The surface this antibody Fv covered on its target, a PilZ domain-containing protein from Myxococcota, was mostly β-strand, with an arginine and a tryptophan set among hydrophobic side chains. Nothing here was measured experimentally; structures and binding effects alike are computational predictions.

Target sequence: MQERRSATRIDKVFRVLISTEELGDQWYVARNISSTGMFVEMSEPLPLRTKVIVRFALPGEDAAICAMARVQNHYYLHYNEGDDLRGLTGVGVRFLRFVPEVGAPVPRHKLH

Starting Fv: VH: QITLKESGPTLVKPTQTLTLTCTVSGFSLTDYDVHWIRQPPGKALEWLGVIEKNGKKTYNAAFMSRLTITKDNSKNQVVLTMNNMDPVDTATYYCARFDPVTPEGTYWGQGTLVTVSS VL: DIQMTQSPSSLSASVGDRVTITCKASQDIKILLAWYQQKPGKAPKLLIYDTKNRKTGVPDRFSGSGYGTDFTFTISSLQPEDIATYFCQQDFRYPFTFGQGTKLEIK

The two are predicted to dock like this:
Amino acid sequence: MQERRSATRIDKVFRVLISTEELGDQWYVARNISSTGMFVEMSEPLPLRTKVIVRFALPGEDAAICAMARVQNHYYLHYNEGDDLRGLTGVGVRFLRFVPEVGAPVPRHKLH
Amino acid sequence: QITLKESGPTLVKPTQTLTLTCTVSGFSLTDYDVHWIRQPPGKALEWLGVIEKNGKKTYNAAFMSRLTITKDNSKNQVVLTMNNMDPVDTATYYCARFDPVTPEGTYWGQGTLVTVSS
Amino acid sequence: DIQMTQSPSSLSASVGDRVTITCKASQDIKILLAWYQQKPGKAPKLLIYDTKNRKTGVPDRFSGSGYGTDFTFTISSLQPEDIATYFCQQDFRYPFTFGQGTKLEIK
Repeated sequence: MQERRSATRIDKVFRVLISTEELGDQWYVARNISSTGMFVEMSEPLPLRTKVIVRFALPGEDAAICAMARVQNHYYLHYNEGDDLRGLTGVGVRFLRFVPEVGAPVPRHKLH
Repeated sequence: QITLKESGPTLVKPTQTLTLTCTVSGFSLTDYDVHWIRQPPGKALEWLGVIEKNGKKTYNAAFMSRLTITKDNSKNQVVLTMNNMDPVDTATYYCARFDPVTPEGTYWGQGTLVTVSS
Repeated sequence: DIQMTQSPSSLSASVGDRVTITCKASQDIKILLAWYQQKPGKAPKLLIYDTKNRKTGVPDRFSGSGYGTDFTFTISSLQPEDIATYFCQQDFRYPFTFGQGTKLEIK
């Protein structure tokens, strides 16, 4: 559940490729993941309800995972790094379904 | 075994057009992006551009007026064309496979030195 | 474009020494930074991706750290075969950009 207001753990930071109709492929970092979604750091958050394709590999695994997802929440989080208070902005995305990664972009009309 | 190999002329005169071919093996060009990078002698690497698995191209703005990247998926070939060569374009030219999701799968060709001189 | 500034440009160290090389990005690149080794006449060899992840087969004496704009590459105990030029690369945004390199020599 990405509804919490508390700081997100940094030890699950990994790269994620996010595809949208308007921007194409853009690189981001995810800060956490669950079976239902992930938190993605974004300085300019995508609009709520935007449908996206996310591609990533879990740490320690070879295989890319491809999912259709929707921007569910915007988050403005704070955490401590040593004595410094740090802030980050991002989105929670909710996985809608998992799709094959193989080679071809998912047509935009198949994003639900 | 994944390989990339650059081929083409090693000597080009100023103003001529350079054409280099990257022949790939062990993977399909429909599954992976291929990038071109060059390295002038004794200097930093310079990214030239990419042709993505779906055919989309992105070029470094510094070179885009004279740079073209194309591919033939069935021949396993990616082609770099650079017009109006100048002695400052003397460099080793590499093609490389960078995977945007799993960087573990990065592979470089051996490179080919292209000298531009009269 | 994202500028990558690397230091030092060269260094000389003894076998067994700890070696540290730094890389600074002109913009926040999060963790999307790689470290390469390049020997004369050879293509670059990827050692570390995403700041700290060693590529399979890379010895654990090679490590990396950092986040955002400041990154560090370390060889914990220098070996004779580590003579090479080392450079960082960001792959956060096109154009991909590279540090100018650090030439490492053994005393």

Numbering is sequential along each chain. Binder residues carry HC or LC, for heavy or light chain, and all other residues are the target's.

In the starting model, R15 formed salt bridges with LC D50 and LC D91, while W27 lay against HC P100 and several light-chain side chains, including LC L32 and LC F92. HC V101 in CDR-H3 covered L17, R55 and F56, and LC I31 in CDR-L1 rested on V13 and F14.

Round 1 tried LC I31M+L32F+D91L, replacing the isoleucine on V13 and F14, the leucine against R15 and W27, and the CDR-L3 aspartate paired with R15. When these were introduced into the starting design, predicted binding was greatly weakened. The model could no longer place the Fv reliably. Losing a salt bridge and crowding CDR-L1 were both plausible causes, and could not be separated.

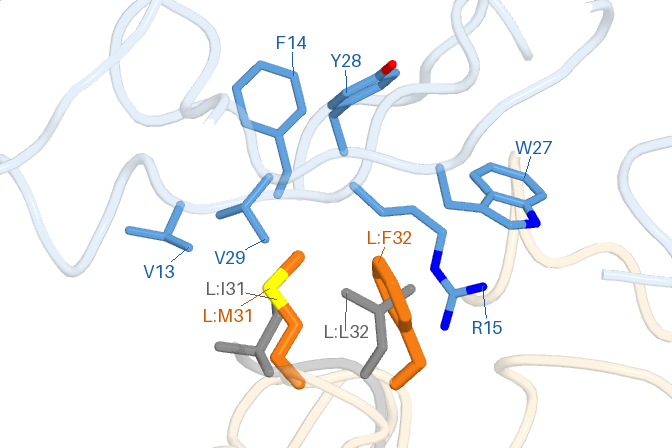
LC I31M and LC L32F near V13, F14, R15 and W27, with old side chains gray, new ones orange and target residues blue. In every panel, a dashed line is a polar contact in that particular model; the text goes by what most predictions agree on, which may be fewer bonds.

Round 2, LC L32D+D91Q, again changed the leucine on R15 and W27 and the aspartate bridging to R15. One would expect this variant to bind far more weakly than the starting design. No convincing binding mode emerged. An acid in CDR-L1 apparently could not stand in for the one removed from CDR-L3, and it would have offered W27 little hydrophobic surface.

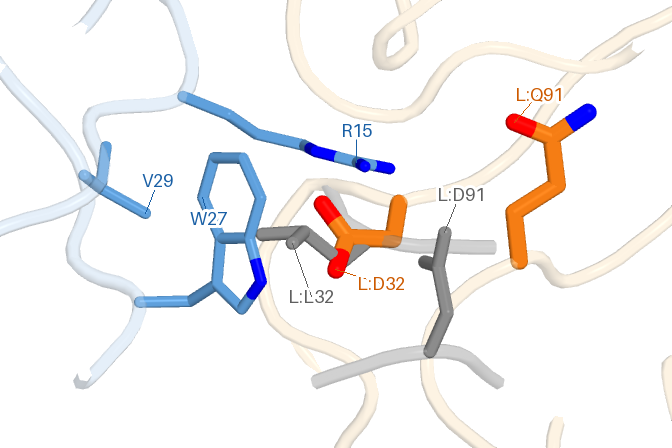
LC L32D and LC D91Q beside R15, W27 and V29.

Round 3 combined HC P100S with LC L32P. The original proline lay on L17 and W27 and hydrogen-bonded through its backbone to R15 and W27; the leucine touched R15 and W27. The prediction was a worse binder. The Fv shifted, bringing CDR-H3 against A57 and G60, but the serine lost L17 and the hydrogen bond to W27, and LC P32 reached only R15. Thinner packing around the tryptophan may have outweighed the gains.

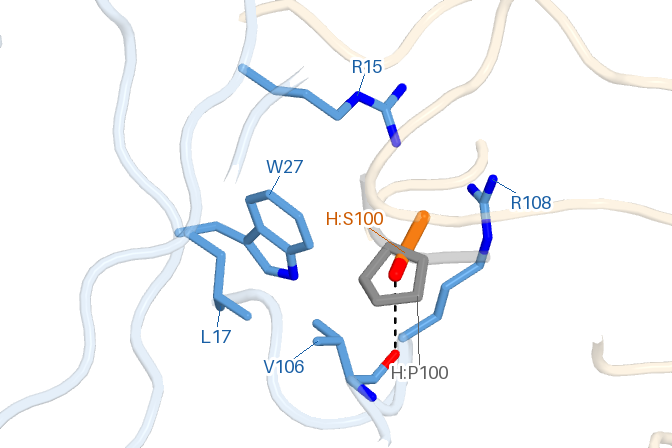
HC P100S with R15, L17 and W27.

Round 4 was the single mutation LC I31R, at the isoleucine covering V13 and F14. Relative to the starting design, it was predicted to be strongly detrimental to binding. The complex had no dependable geometry, probably because a long, charged side chain suited this hydrophobic patch poorly, especially with R15 nearby.

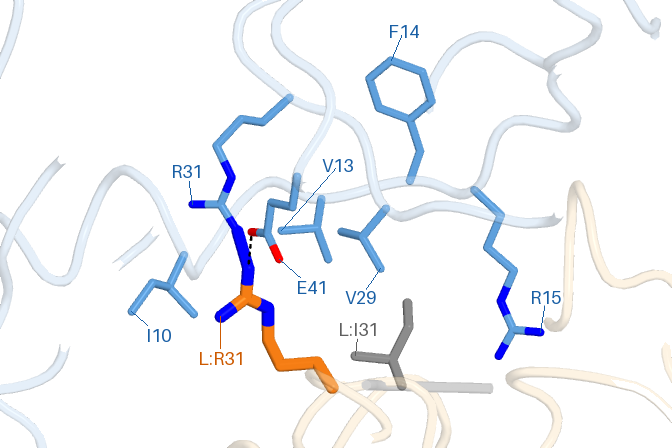
LC I31R among V13, F14, R15 and V29.

In round 5, LC F92Y added a hydroxyl to the CDR-L3 ring lying against W27. When introduced into this binder, it impaired predicted binding. The tyrosine only grazed W27, LC L32 lost its contact there, and HC P100 lost both L17 and its hydrogen bond to W27. The hydroxyl seemed to unsettle the whole cluster around the indole.

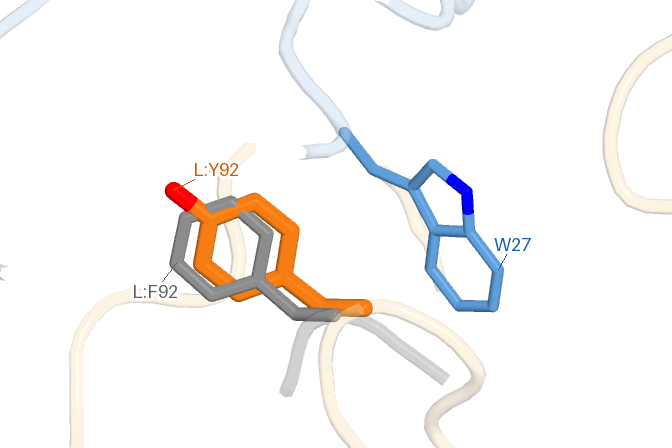
LC F92Y next to W27.

Round 6 joined HC V101L to LC D50P+Y94F. The valine had covered L17, R55 and F56, the aspartate had paired with R15, and the tyrosine had touched W27. With these in the starting design, modelled binding was severely weakened, and no reliable placement remained. Proline would remove a salt bridge and could distort CDR-L2, although the other mutations may have contributed.

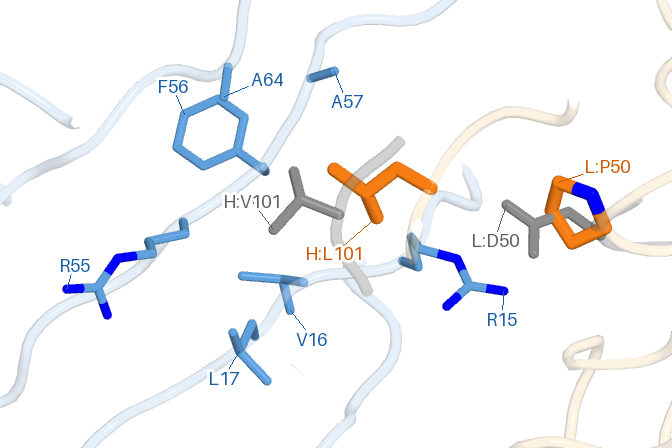
HC V101L and LC D50P laid onto the earlier design's pose, near R15, L17, R55 and F56.

Round 7 tried HC E104Q, at a CDR-H3 glutamate with no consistent target contact. One would expect this variant to bind more tightly than the starting design, and it became the best design so far. The glutamine lay against G60 and hydrogen-bonded to its backbone and to D62. Removing the negative charge probably let it approach this acidic loop. Elsewhere, HC T102 reached A57, and LC Y49 and LC D50 gained hydrogen bonds to the backbones of G60 and R15, respectively. HC K53 lost a salt bridge to E101, and HC P100 left L17.

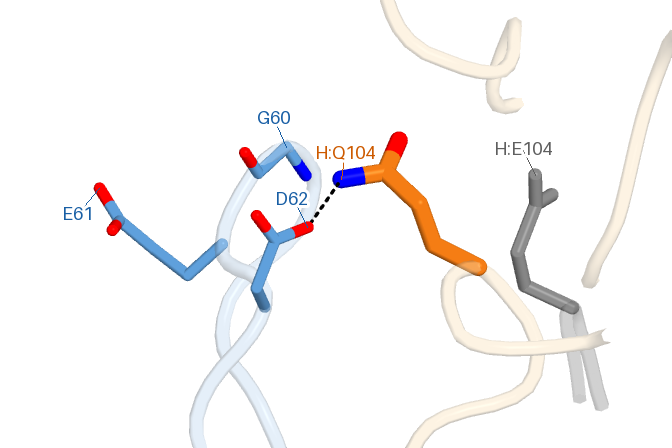
HC E104Q beside G60, E61 and D62.

Round 8 added HC P100R+V101I to that design, in which the proline touched W27 and bonded through its backbone to R15, and the valine rested on R55 and F56. The computed result was a better binder, and both mutations were carried forward. Arginine kept the proline's contacts, while isoleucine added L17 and W27 to the valine's. Fuller hydrophobic packing was a likely explanation, though neither mutation was tested alone.

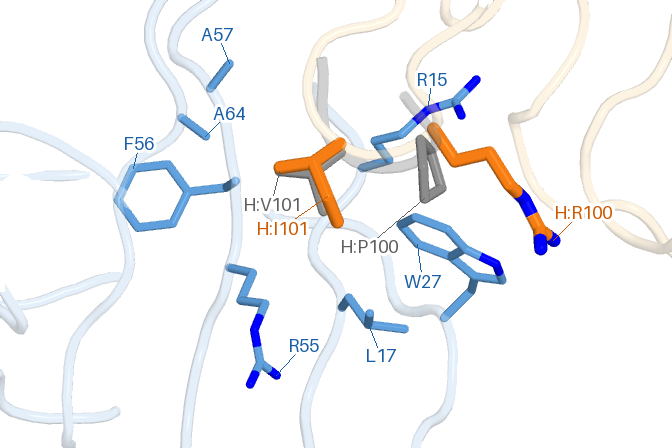
HC P100R and HC V101I with R15, L17, W27, R55 and F56.

Round 9 was LC N53D+D91I. The CDR-L2 asparagine hydrogen-bonded to the V13 backbone and touched P59, and the aspartate paired with R15. Relative to the best design so far, the pair was predicted to be detrimental to binding. LC D53 hardly reached V13, and LC I91 met R15 without a charge to offer. Aspartate lacks the amide's hydrogen-bond donor, so each mutation plausibly cost a polar interaction.

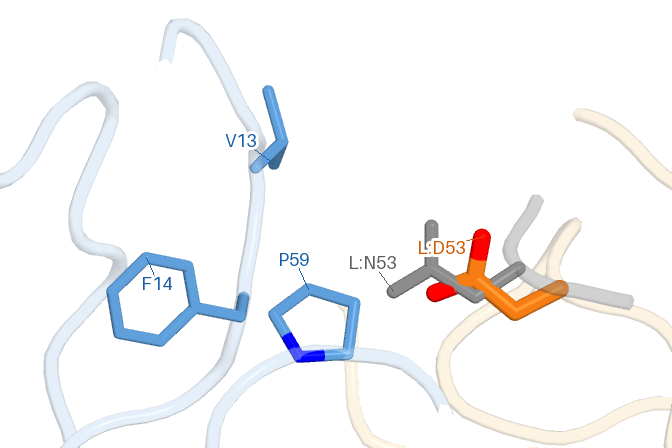
LC N53D near V13, F14 and P59.

Round 10 tested LC D50Q alone, at the aspartate that lay against R15, salt-bridged its side chain and hydrogen-bonded to its backbone. In this binder, the mutation greatly impaired computed binding. The glutamine merely brushed V13, F14 and R15, the Fv moved, and CDR-H3 lost packing against A57 and G60. HC R100 ended up close to the like-charged R15. The carboxylate apparently helped hold the wider interface in register.

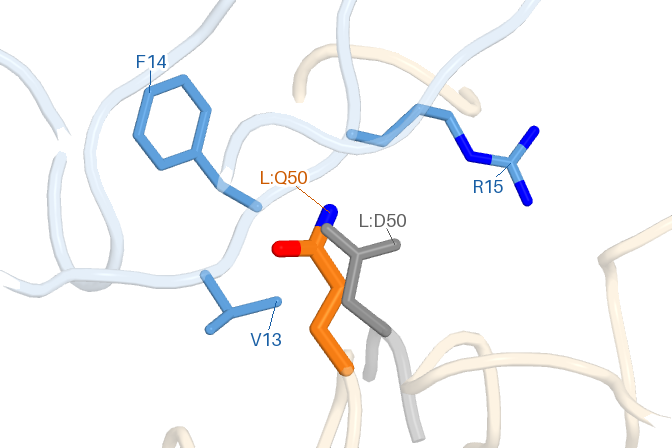
LC D50Q with V13, F14 and R15.

Round 11 paired HC R100Y with LC N53G. The arginine had contacted R15 and W27, and the asparagine V13 and P59. When both went into the best design so far, predicted binding was much weakened. Tyrosine preserved the arginine's contacts and added L17, but glycine made no lasting contact, and LC K52 came away from V13. The visible losses pointed toward CDR-L2, without clearing the tyrosine.

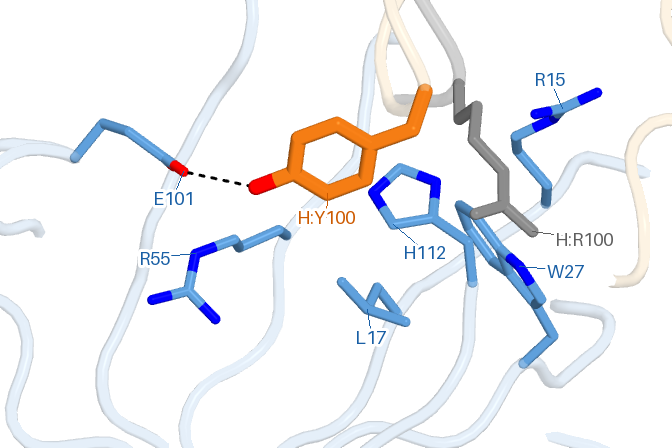
HC R100Y among R15, L17, W27 and R55.

Round 12, LC L32F+D50K+T56Y, replaced the leucine on R15 and W27, the CDR-L2 aspartate holding R15, and a threonine that skimmed G60. One would expect this variant to bind far more weakly than the best design so far. The model found no trustworthy arrangement. Lysine would turn attraction to R15 into repulsion, the most obvious suspect, though the added rings could also have interfered.

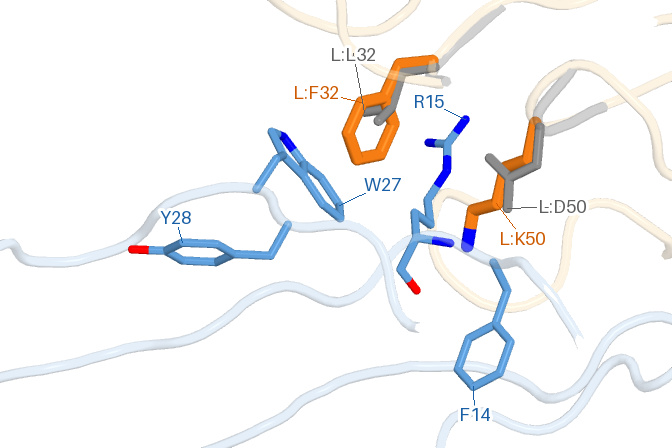
LC L32F and LC D50K laid onto the earlier design's pose, beside F14, R15, W27 and Y28.

Round 13 made HC R100Y+P103G, where the arginine contacted R15 and W27 and the proline leaned on R15. The prediction was a much worse binder. Tyrosine still engaged both target residues, but glycine had no stable contact, the Fv shifted, and HC I101 lost L17 and R55. Exchanging proline for glycine may have loosened CDR-H3, although the tyrosine had now appeared in two poor variants.

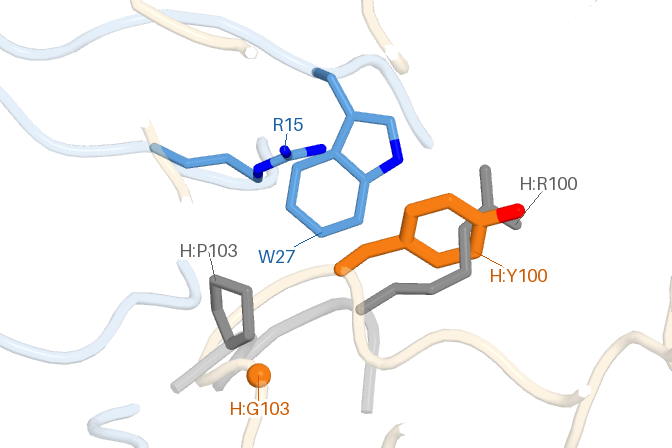
HC R100Y and HC P103G with R15 and W27.

Round 14 combined HC T102V+Q104A with LC L32P. The threonine sat on A57, D62 and A64, the glutamine bonded to G60 and D62, and the leucine touched R15 and W27. The set was predicted to be highly detrimental relative to the best design so far. Valine kept the threonine's contacts, but alanine lost the hydrogen bonds and only just reached E61. LC P32, LC K30 and LC F92 all lacked packing against W27. Either group of losses could have accounted for the drop.

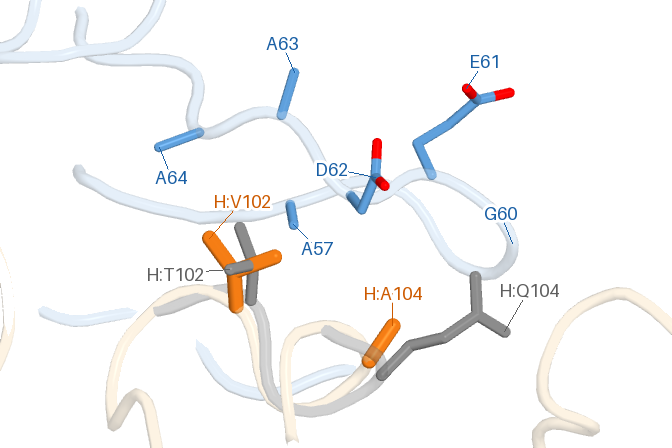
HC T102V and HC Q104A near A57, G60, E61, D62 and A64.

Round 15 tried HC T102V+T106G with LC K30L. HC T102 rested on A57, D62 and A64, HC T106 had no regular target contact, and the lysine lay along W27 and V29. Introduced together, they improved predicted binding, and all three were kept. Leucine added Y28 to the lysine's contacts, valine retained the same neighbours, and glycine stayed off the target. More hydrophobic packing may have helped, but the contacts did not reveal any part played by the glycine.

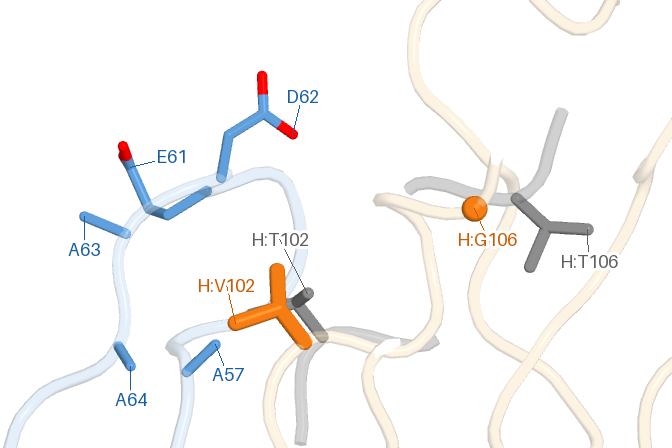
HC T102V and HC T106G with A57, D62 and A64.

Round 16 made LC I31Y+L32D, at the isoleucine covering V13, F14 and V29 and the leucine against R15 and W27. When these entered the best design so far, modelled binding was sharply weakened, and the Fv had no well-defined position. Tyrosine was perhaps too bulky for the patch, and aspartate a poor partner for the tryptophan.

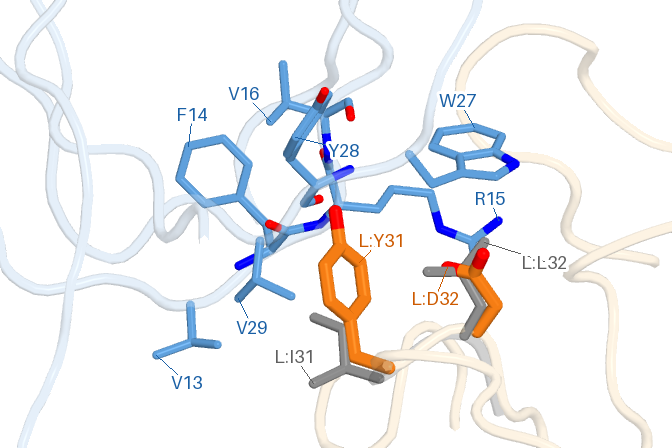
LC I31Y and LC L32D laid onto the earlier design's pose, near V13, F14, R15, W27 and V29.

The best design overall came from round 15. It carried HC P100R+V101I+T102V+E104Q+T106G and LC K30L, and was predicted to bind far better than the starting Fv, with a confidently modelled interface.

Final Fv: VH: QITLKESGPTLVKPTQTLTLTCTVSGFSLTDYDVHWIRQPPGKALEWLGVIEKNGKKTYNAAFMSRLTITKDNSKNQVVLTMNNMDPVDTATYYCARFDRIVPQGGYWGQGTLVTVSS VL: DIQMTQSPSSLSASVGDRVTITCKASQDILILLAWYQQKPGKAPKLLIYDTKNRKTGVPDRFSGSGYGTDFTFTISSLQPEDIATYFCQQDFRYPFTFGQGTKLEIK

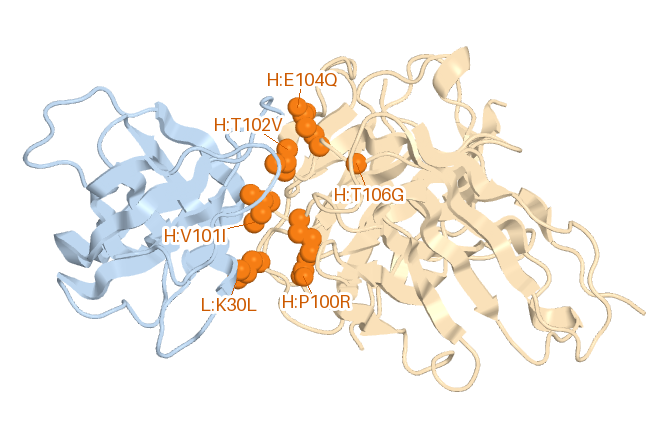
The whole final complex, with the target pale blue, the binder pale orange and side chains that differ from the start as orange spheres.

Taken together, the predictions favored a binder that met R15 with acids and the surrounding strands with hydrophobic side chains. That meant aspartates at LC 50 and LC 91, with the clearest evidence at LC 50, where even a neutral amide was very costly. Isoleucine at LC 31 suited V13 and F14, while leucine at LC 32 and phenylalanine at LC 92 suited W27. Asparagine at LC 53 and proline at HC 103 also seemed worth keeping, although they, like LC 32 and LC 91, were changed only in combinations.

Around that core, the predictions favored a neutral hydrogen-bonding glutamine at HC 104, facing G60 and D62, the only gain traced to a single mutation. The other improved variants placed aliphatic side chains at HC 101, HC 102 and LC 30, alongside arginine at HC 100 and glycine at HC 106. The changes to avoid, by these predictions, were removing or reversing the charges paired with R15, putting arginine at LC 31, adding a hydroxyl at LC 92, and thinning the packing around W27.